Researcher: The starting design is a 64-residue minibinder against a metallophosphoesterase family protein from Eubacteriales.

Binder sequence: SQKELIDLAQMTLFFIAGFLYDNKKLFDQFFEEAEEIVEEIEKNGLTEDSAKKVKEVYEKYLLQ

Target sequence: MANKYLSDLHLGHAHILEMSKRGEKFADVEEMNRYIIRVWNEHVDNSDDVWIPGDFSYRSGVAVGTYLNQMKGHKHLVIGNHDIKWMKNIQLNKYFENVSHMEVIKDGKKTITICHYPMMEWSQSRYAKCNPDGCSWLIHGHIHDSTTCAAYRYIKEYLPCALNACFDINDHPVTLEELIENNRKWYGR

The predicted pose of the binder on its target:
Amino acid sequence: MANKYLSDLHLGHAHILEMSKRGEKFADVEEMNRYIIRVWNEHVDNSDDVWIPGDFSYRSGVAVGTYLNQMKGHKHLVIGNHDIKWMKNIQLNKYFENVSHMEVIKDGKKTITICHYPMMEWSQSRYAKCNPDGCSWLIHGHIHDSTTCAAYRYIKEYLPCALNACFDINDHPVTLEELIENNRKWYGR
Amino acid sequence: SQKELIDLAQMTLFFIAGFLYDNKKLFDQFFEEAEEIVEEIEKNGLTEDSAKKVKEVYEKYLLQ
Repeated sequence: MANKYLSDLHLGHAHILEMSKRGEKFADVEEMNRYIIRVWNEHVDNSDDVWIPGDFSYRSGVAVGTYLNQMKGHKHLVIGNHDIKWMKNIQLNKYFENVSHMEVIKDGKKTITICHYPMMEWSQSRYAKCNPDGCSWLIHGHIHDSTTCAAYRYIKEYLPCALNACFDINDHPVTLEELIENNRKWYGR
Repeated sequence: SQKELIDLAQMTLFFIAGFLYDNKKLFDQFFEEAEEIVEEIEKNGLTEDSAKKVKEVYEKYLLQ
């Protein structure tokens, strides 16, 4: 039983293949969806809590519940900009333990703030900025694997406790320790 | 450039979120407005209309 994190799955979003490096990895959206669900289930136990920092699905040709029914774990949605439309057509409490715009949780002794967007301040974030081994972390999505956007450059320079949970750099649901290590490698730290 | 203006617009929205994180009601209200703006900018780039929306949100949440 553990906390796991993964954002920006974009299940069902065929156009993401034309807009990103996912098109180099997947031939079509069905292949992408099958891959994402497979690696999710390979890294998630039924007793795990999986926190999704938004953009779970977008423009899906099938009901989003179809994906959720195949995916293990206790799911927690932190809403992203692409989730709003599909959320209106589903009974959220059937599939999610909770749904919110932002969450603050404990992972061991660490305080974790979760938001789809890379916020520049969060609960106890001043301590995190002064002590990289600190007790307060932000987990976000939205920017995918971009290394040229302003948020990437700002976080790389100034926010060592802001963690990118996007599928594009993590590949599967990860523990906090794995997320920290993936981000250390991603930012070249 | 257009890319730099899009980056600035999105950073402005991220900055506002960071000021609202401890006020759930205002954060939720802002987030609902910002989500549509971010989606519009991602689809169409930064237009005069979407730039106006970012400015209005900035004024509503940070200057008021």

How does the binder sit?

Modeller: Two helices form the interface. On the first, Asp7 and Met11 lie near the target's Ala150, Phe14 rests against its Tyr117, Pro118 and His142, and Tyr21 reaches its loop around Trp122. On the second, Phe27, Asp28 and Phe31 gather at the target's His101, while Glu39 and Glu42 hydrogen-bond to its Tyr58 and His82, respectively. All structures and outcomes here are computed, not measured.

Researcher: What happens on swapping the binder's phenylalanine 14 to leucine?

Modeller: A large predicted loss. The ring lies against the target's Tyr117, Pro118 and His142, and with leucine the binder has no reliable placement. A smaller, branched side chain probably cannot cover those rings as well.

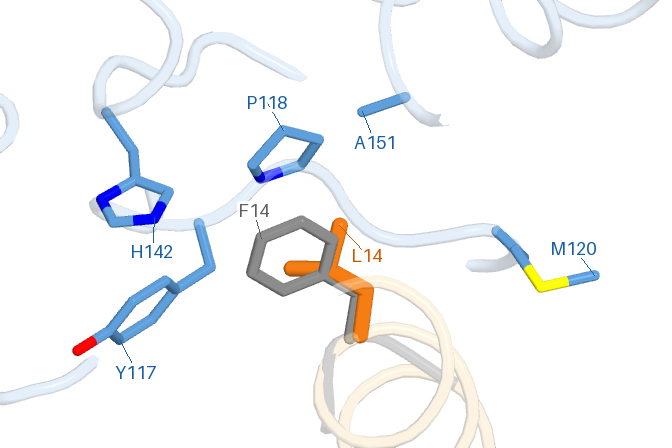
Phenylalanine 14 to leucine near target Tyr117, Pro118 and His142, with the old side chain gray, the new one orange and target residues blue. These views use one predicted model apiece and draw its polar contacts as dashes; the discussion ignores those that don't recur across predictions.

Researcher: And aspartate 7 to glutamate?

Modeller: That also brings a large predicted loss. Asp7 touches the target's Cys149 and Ala150 and hydrogen-bonds to the latter's backbone. Glutamate keeps the charge but leaves the pose uncertain, suggesting that side-chain length matters here.

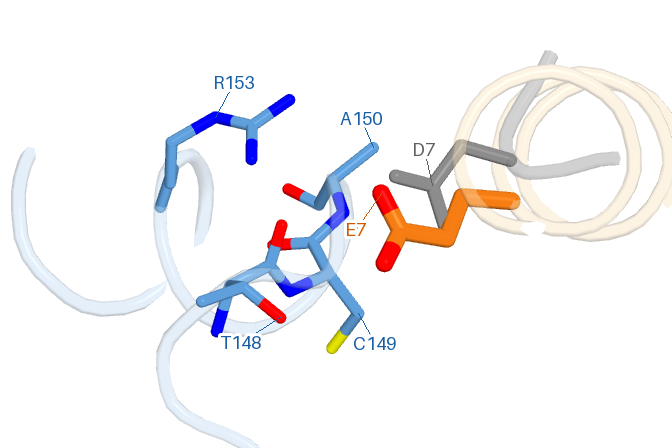
Aspartate 7 to glutamate beside target Cys149 and Ala150.

Researcher: What about aspartate 28 to threonine, on the second helix?

Modeller: The predicted loss is large. Asp28 rests on the target's His101, whereas the variant finds no dependable pose. Losing a carboxylate beside the histidine may be responsible.

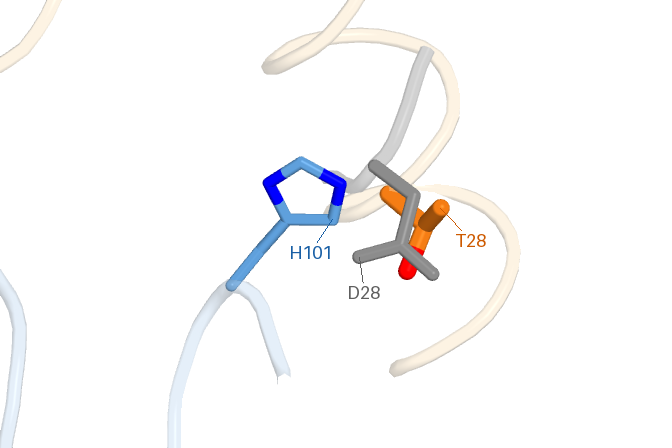
Aspartate 28 to threonine beside target His101.

Researcher: How does tyrosine 21 to isoleucine fare?

Modeller: It gives a large predicted loss. Tyrosine spans the target's Met102, Glu121, Trp122 and Ser123; with isoleucine, the binder cannot be placed with confidence. This partly polar patch may suit a longer side chain with a polar tip.

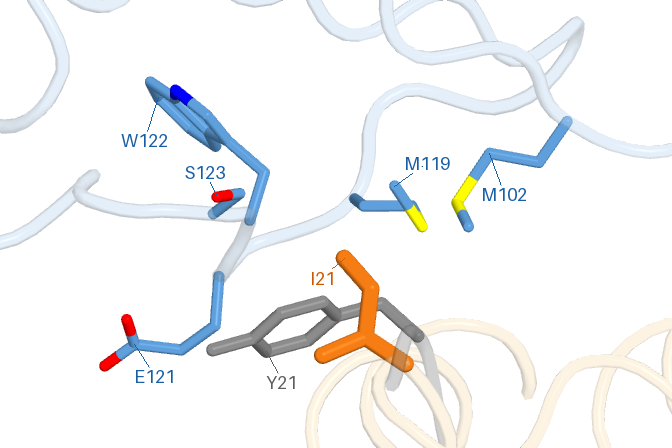
Tyrosine 21 to isoleucine, overlaid on the earlier pose, near target Met102, Trp122 and Ser123.

Researcher: What does lysine 43 to glutamate do?

Modeller: It yields a predicted gain. Lysine puts a positive charge near the target's Arg59. Glutamate forms a salt bridge with that arginine and a hydrogen bond to the target's Tyr58, so repulsion likely becomes attraction. This variant is now the working design, on which further swaps are made.

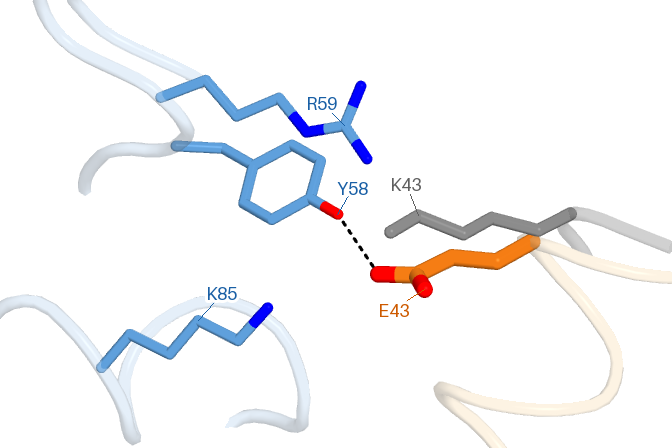
Lysine 43 to glutamate near target Tyr58 and Arg59.

Researcher: From there, what about phenylalanine 14 to methionine?

Modeller: A predicted loss. In the working design, the ring touches the target's Tyr117, Pro118, Met120, His142 and Ala151. Methionine keeps only Pro118 and Ala151, and the binder's Gln10 loses its hydrogen bond to His142. As with leucine, being hydrophobic seems insufficient without the ring's breadth.

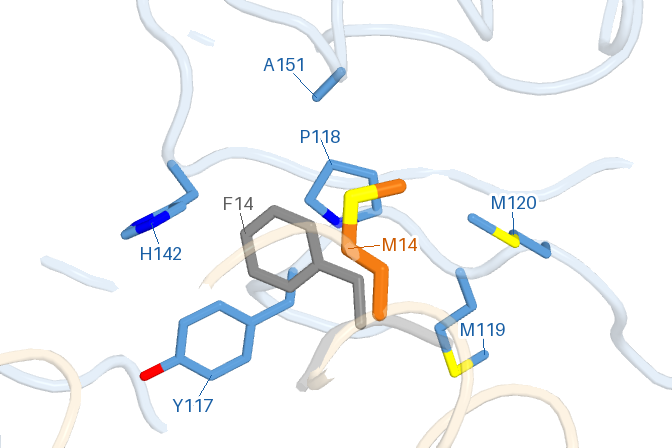
Phenylalanine 14 to methionine among target Tyr117, Pro118, His142 and Ala151.

Researcher: And next door, phenylalanine 15 to asparagine?

Modeller: This step shows a large predicted loss. Phenylalanine only grazes the target's Met120, while asparagine settles against it, and the binder's Lys3 loses its hydrogen bond to the target's Thr148. These contacts hardly explain the size of the loss; asparagine's poor fit in helices may contribute.

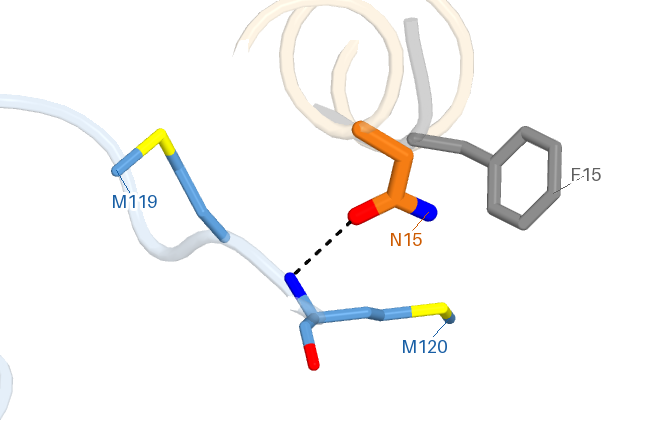
Phenylalanine 15 to asparagine near target Met119 and Met120.

Researcher: What follows from methionine 11 to tyrosine?

Modeller: A large loss is predicted. Methionine fits among the target's Met120, Ala150 and Ala151, and tyrosine leaves the docking unresolved. A rigid ring with a hydroxyl may be too bulky or too polar for that spot.

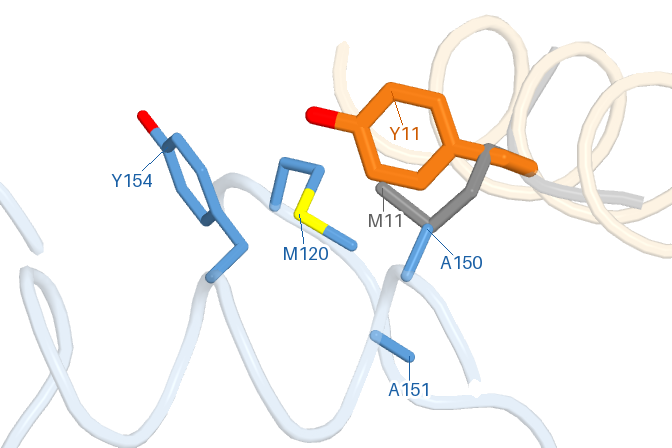
Methionine 11 to tyrosine among target Met120, Ala150 and Ala151.

Researcher: How about tyrosine 21 to glutamine?

Modeller: It comes out as a predicted loss. Glutamine still touches the target's Met102 and Trp122 and hydrogen-bonds to the backbone of its Ser123, but no longer reaches its Glu121. In this design, the new bond apparently falls short of replacing the ring's packing.

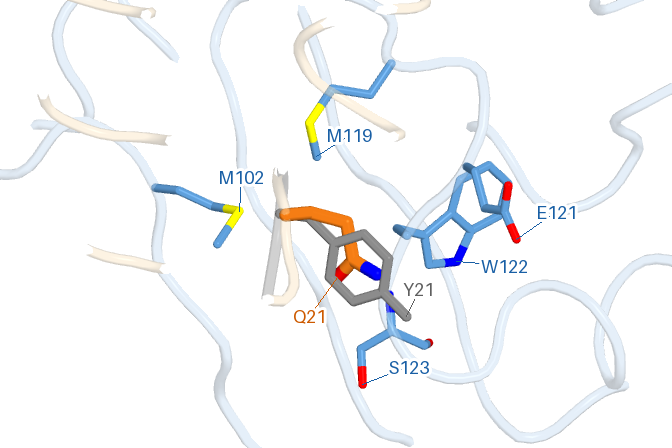
Tyrosine 21 to glutamine near target Met102, Glu121, Trp122 and Ser123.

Researcher: And aspartate 7 to tryptophan?

Modeller: Here the predicted loss is large, and no trustworthy pose emerges. Tryptophan is far bigger and cannot accept a hydrogen bond as aspartate can, which probably matters beside the backbone of the target's Ala150.

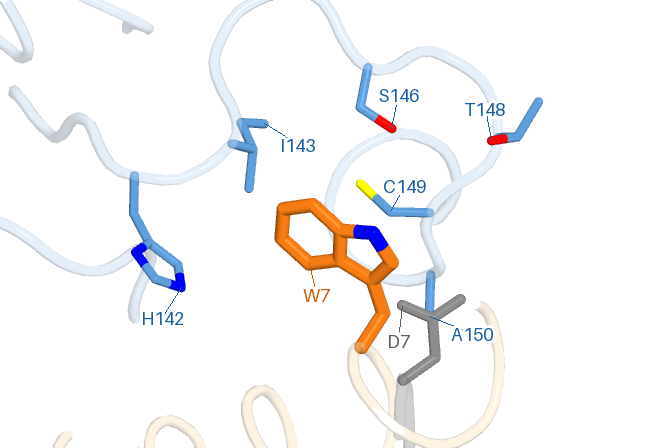
Aspartate 7 to tryptophan near target Thr148, Cys149 and Ala150.

Researcher: What if tyrosine 21 to glutamine comes with glutamate 39 to aspartate?

Modeller: Together they give a predicted loss. Gln21 again bonds to the backbone of the target's Ser123, and trades contact with its Glu121 for Met119. Glu39 hydrogen-bonds to the target's Tyr58, Asn81 and His82, but the shorter aspartate reaches only Asn81. The binder's Lys3 also loses its hydrogen bond. Reduced reach at position 39 may hurt, though that swap is not seen alone.

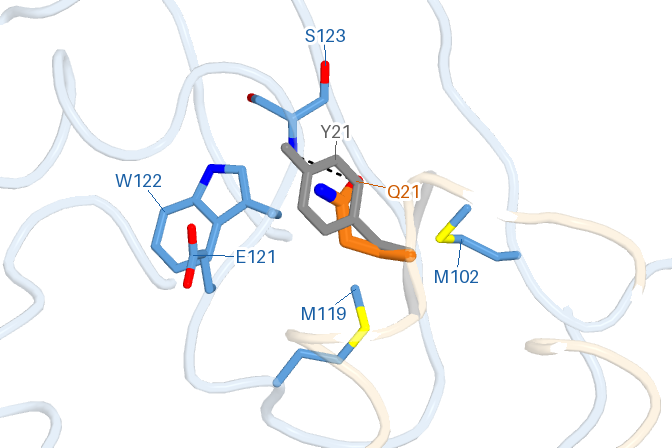
Tyrosine 21 to glutamine in the paired swap, near target Met119, Trp122 and Ser123.

Researcher: What about aspartate 28 to glutamate with glutamate 42 to leucine?

Modeller: The pair makes for a predicted loss. Glu28 only brushes the target's His101, where aspartate sits snugly. Leucine cannot make Glu42's hydrogen bonds to the target's Asn81 and His82, and merely skims its Asn81 and His142. Either swap could be responsible.

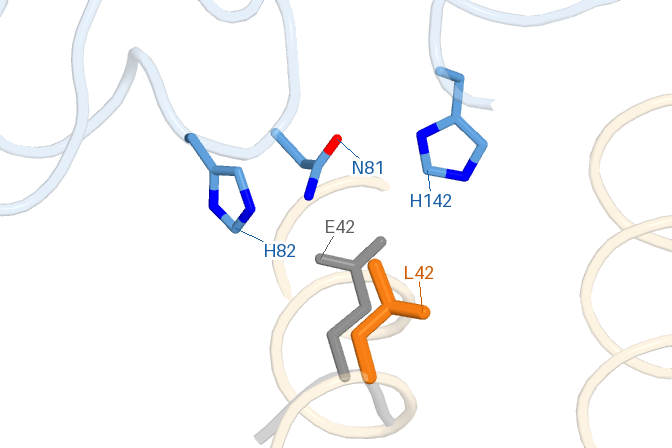
Glutamate 42 to leucine near target Asn81, His82 and His142.

Researcher: And aspartate 28 to leucine, by itself?

Modeller: A large predicted loss, with the binder's position left in doubt. Like threonine, leucine removes the acid beside the target's His101, which suggests that this contact depends on more than filling space.

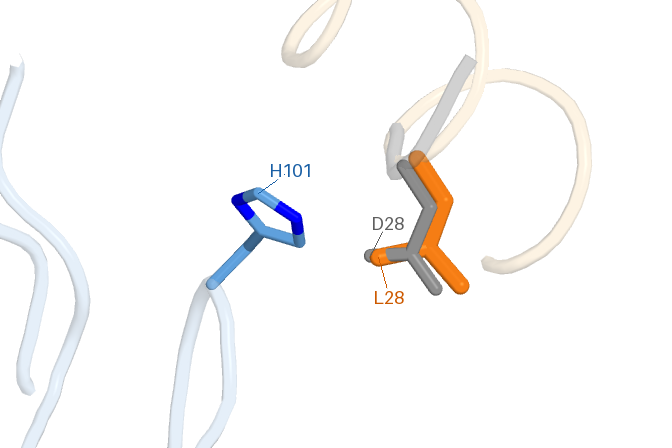
Aspartate 28 to leucine beside target His101.

Researcher: How does aspartate 7 to glutamate do with Glu43 in the binder?

Modeller: It remains a large predicted loss, again without a reliable pose. The salt bridge on the other helix does not seem to offset disturbing aspartate's fit against the target's Cys149 and Ala150.

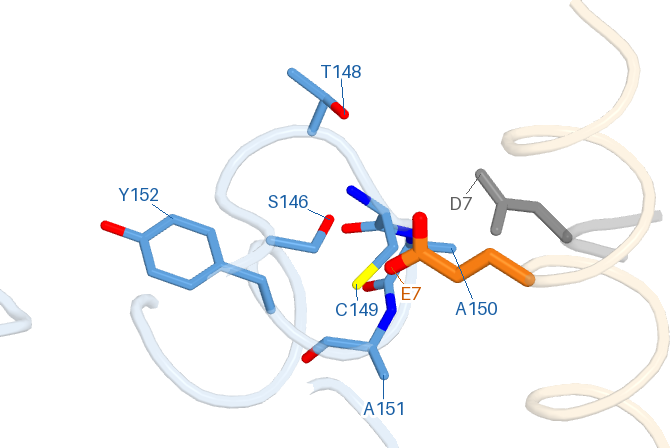
Aspartate 7 to glutamate, overlaid on the earlier pose, near target Cys149, Ala150 and Ala151.

Researcher: What about phenylalanine 31 to methionine?

Modeller: That brings a large predicted gain and joins Glu43 in the working design. Methionine stays against the target's His101 and Tyr117 but gives up its Ile79, and the binder's Lys3 loses its bond to the target's Thr148. The contacts do not explain the gain. Perhaps a flexible chain fits beside the histidine and tyrosine more easily than a rigid ring.

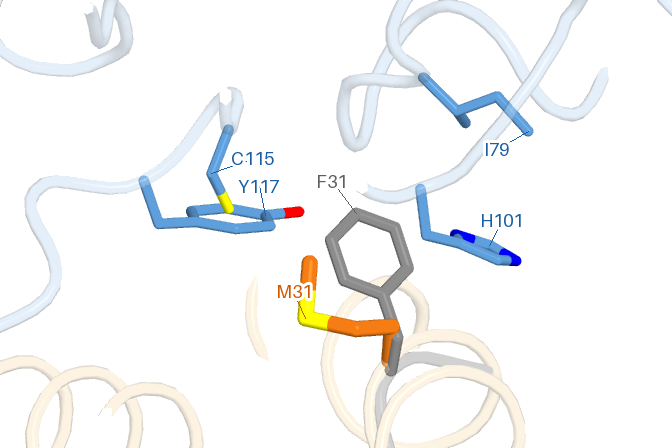
Phenylalanine 31 to methionine among target Ile79, His101 and Tyr117.

Researcher: And methionine 11 to glutamine?

Modeller: The result is a large predicted loss. Methionine lies against the target's Met120, Ala150, Ala151 and Tyr154. Glutamine instead touches its Cys149 and hydrogen-bonds to the backbones of those alanines. The binder's Asp7 loses its hold there, while its Phe15 gains contacts along the target's Pro118 to Met120. A polar side chain seems to shift the helix at the expense of hydrophobic packing.

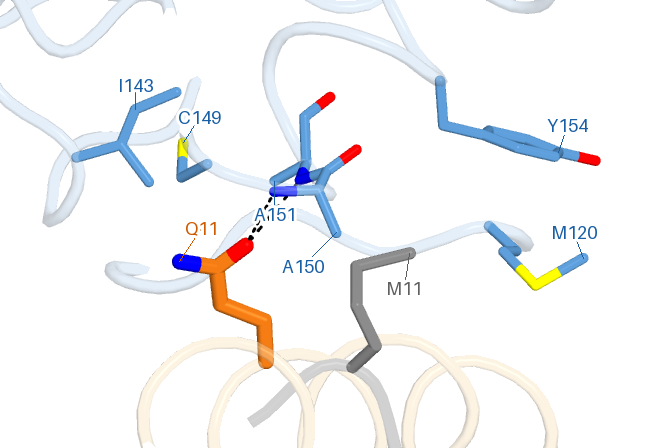
Methionine 11 to glutamine near target Met120, Cys149, Ala150 and Ala151.

Researcher: What does tyrosine 21 to glutamine do now that the binder has Met31?

Modeller: The prediction is essentially unchanged, and the working design keeps tyrosine. The ring here touches the target's Glu121, Trp122 and Ser123; glutamine touches its Met102, Met119 and Trp122 and bonds to the Ser123 backbone. The cost of this trade appears to depend on the rest of the binder.

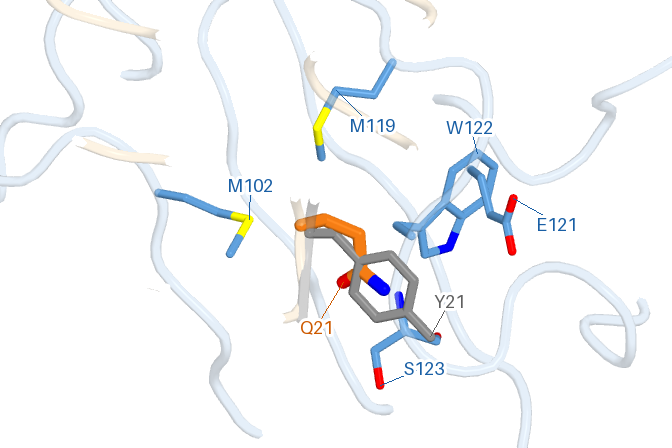
Tyrosine 21 to glutamine near target Met102, Met119, Trp122 and Ser123.

Researcher: What about phenylalanine 19 to lysine with alanine 34 to serine?

Modeller: This step gives a predicted gain, and both swaps are kept. Neither original residue has a lasting contact with the target. Lys19, on the first helix, lies against the target's Glu121 and forms a salt bridge with it. Ser34, on the second, touches and hydrogen-bonds to the target's Tyr117. Meanwhile, the binder's Phe14 and Glu35 stop packing against the target's Met120 and Tyr117, respectively. The new polar contacts plausibly outweigh that, but neither swap can be credited alone.

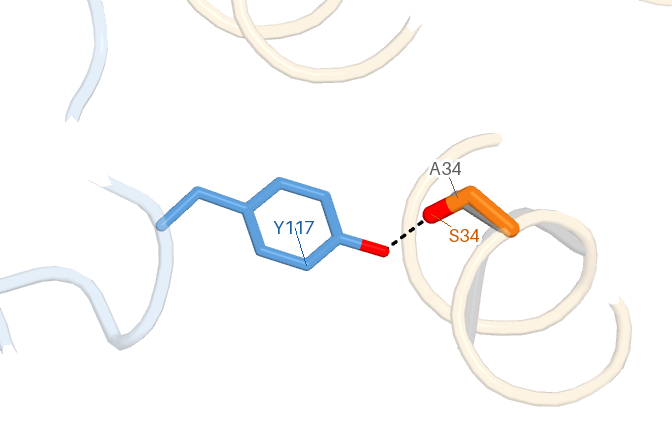
Alanine 34 to serine beside target Tyr117.

Researcher: Which design is best overall?

Modeller: The one combining Lys19, Met31, Ser34 and Glu43, a large predicted gain over the start with a confidently modelled interface.

Its sequence: SQKELIDLAQMTLFFIAGKLYDNKKLFDQFMEESEEIVEEIEENGLTEDSAKKVKEVYEKYLLQ

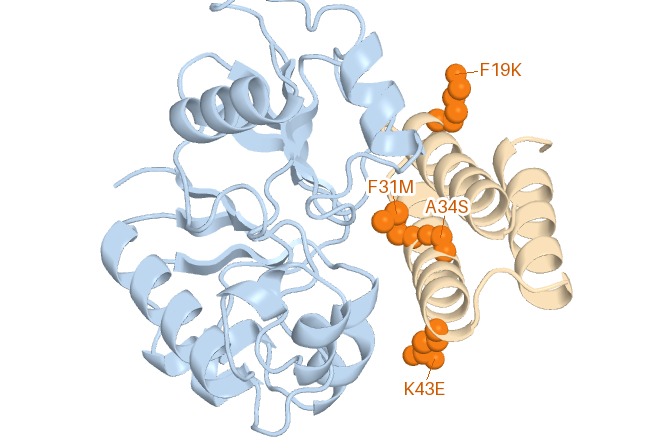
The final complex, with the target pale blue, the binder pale orange and side chains that differ from the start as orange spheres.

Researcher: So what does this target want from a binder?

Modeller: On the first helix, the predictions favor a short acid at position 7 against the backbone of the target's Ala150, a flexible hydrophobic methionine at 11, and phenylalanine at 14 and 15. Position 21 suits tyrosine, with glutamine matching it only once Met31 is present.

On the second helix, they favor aspartate at 28 and methionine at 31 beside the target's His101. Glutamates at 39, 42 and 43 suit the target's polar patch of Tyr58, Arg59, Asn81 and His82, though only 43 is varied alone. Lysine at 19 and serine at 34 are favored as a pair, reaching the target's Glu121 and Tyr117.

The predictions argue against anything longer at 7, tyrosine or glutamine at 11, removing the ring at 14 or 15, isoleucine at 21, an uncharged replacement at 28, and a positive charge facing the target's Arg59.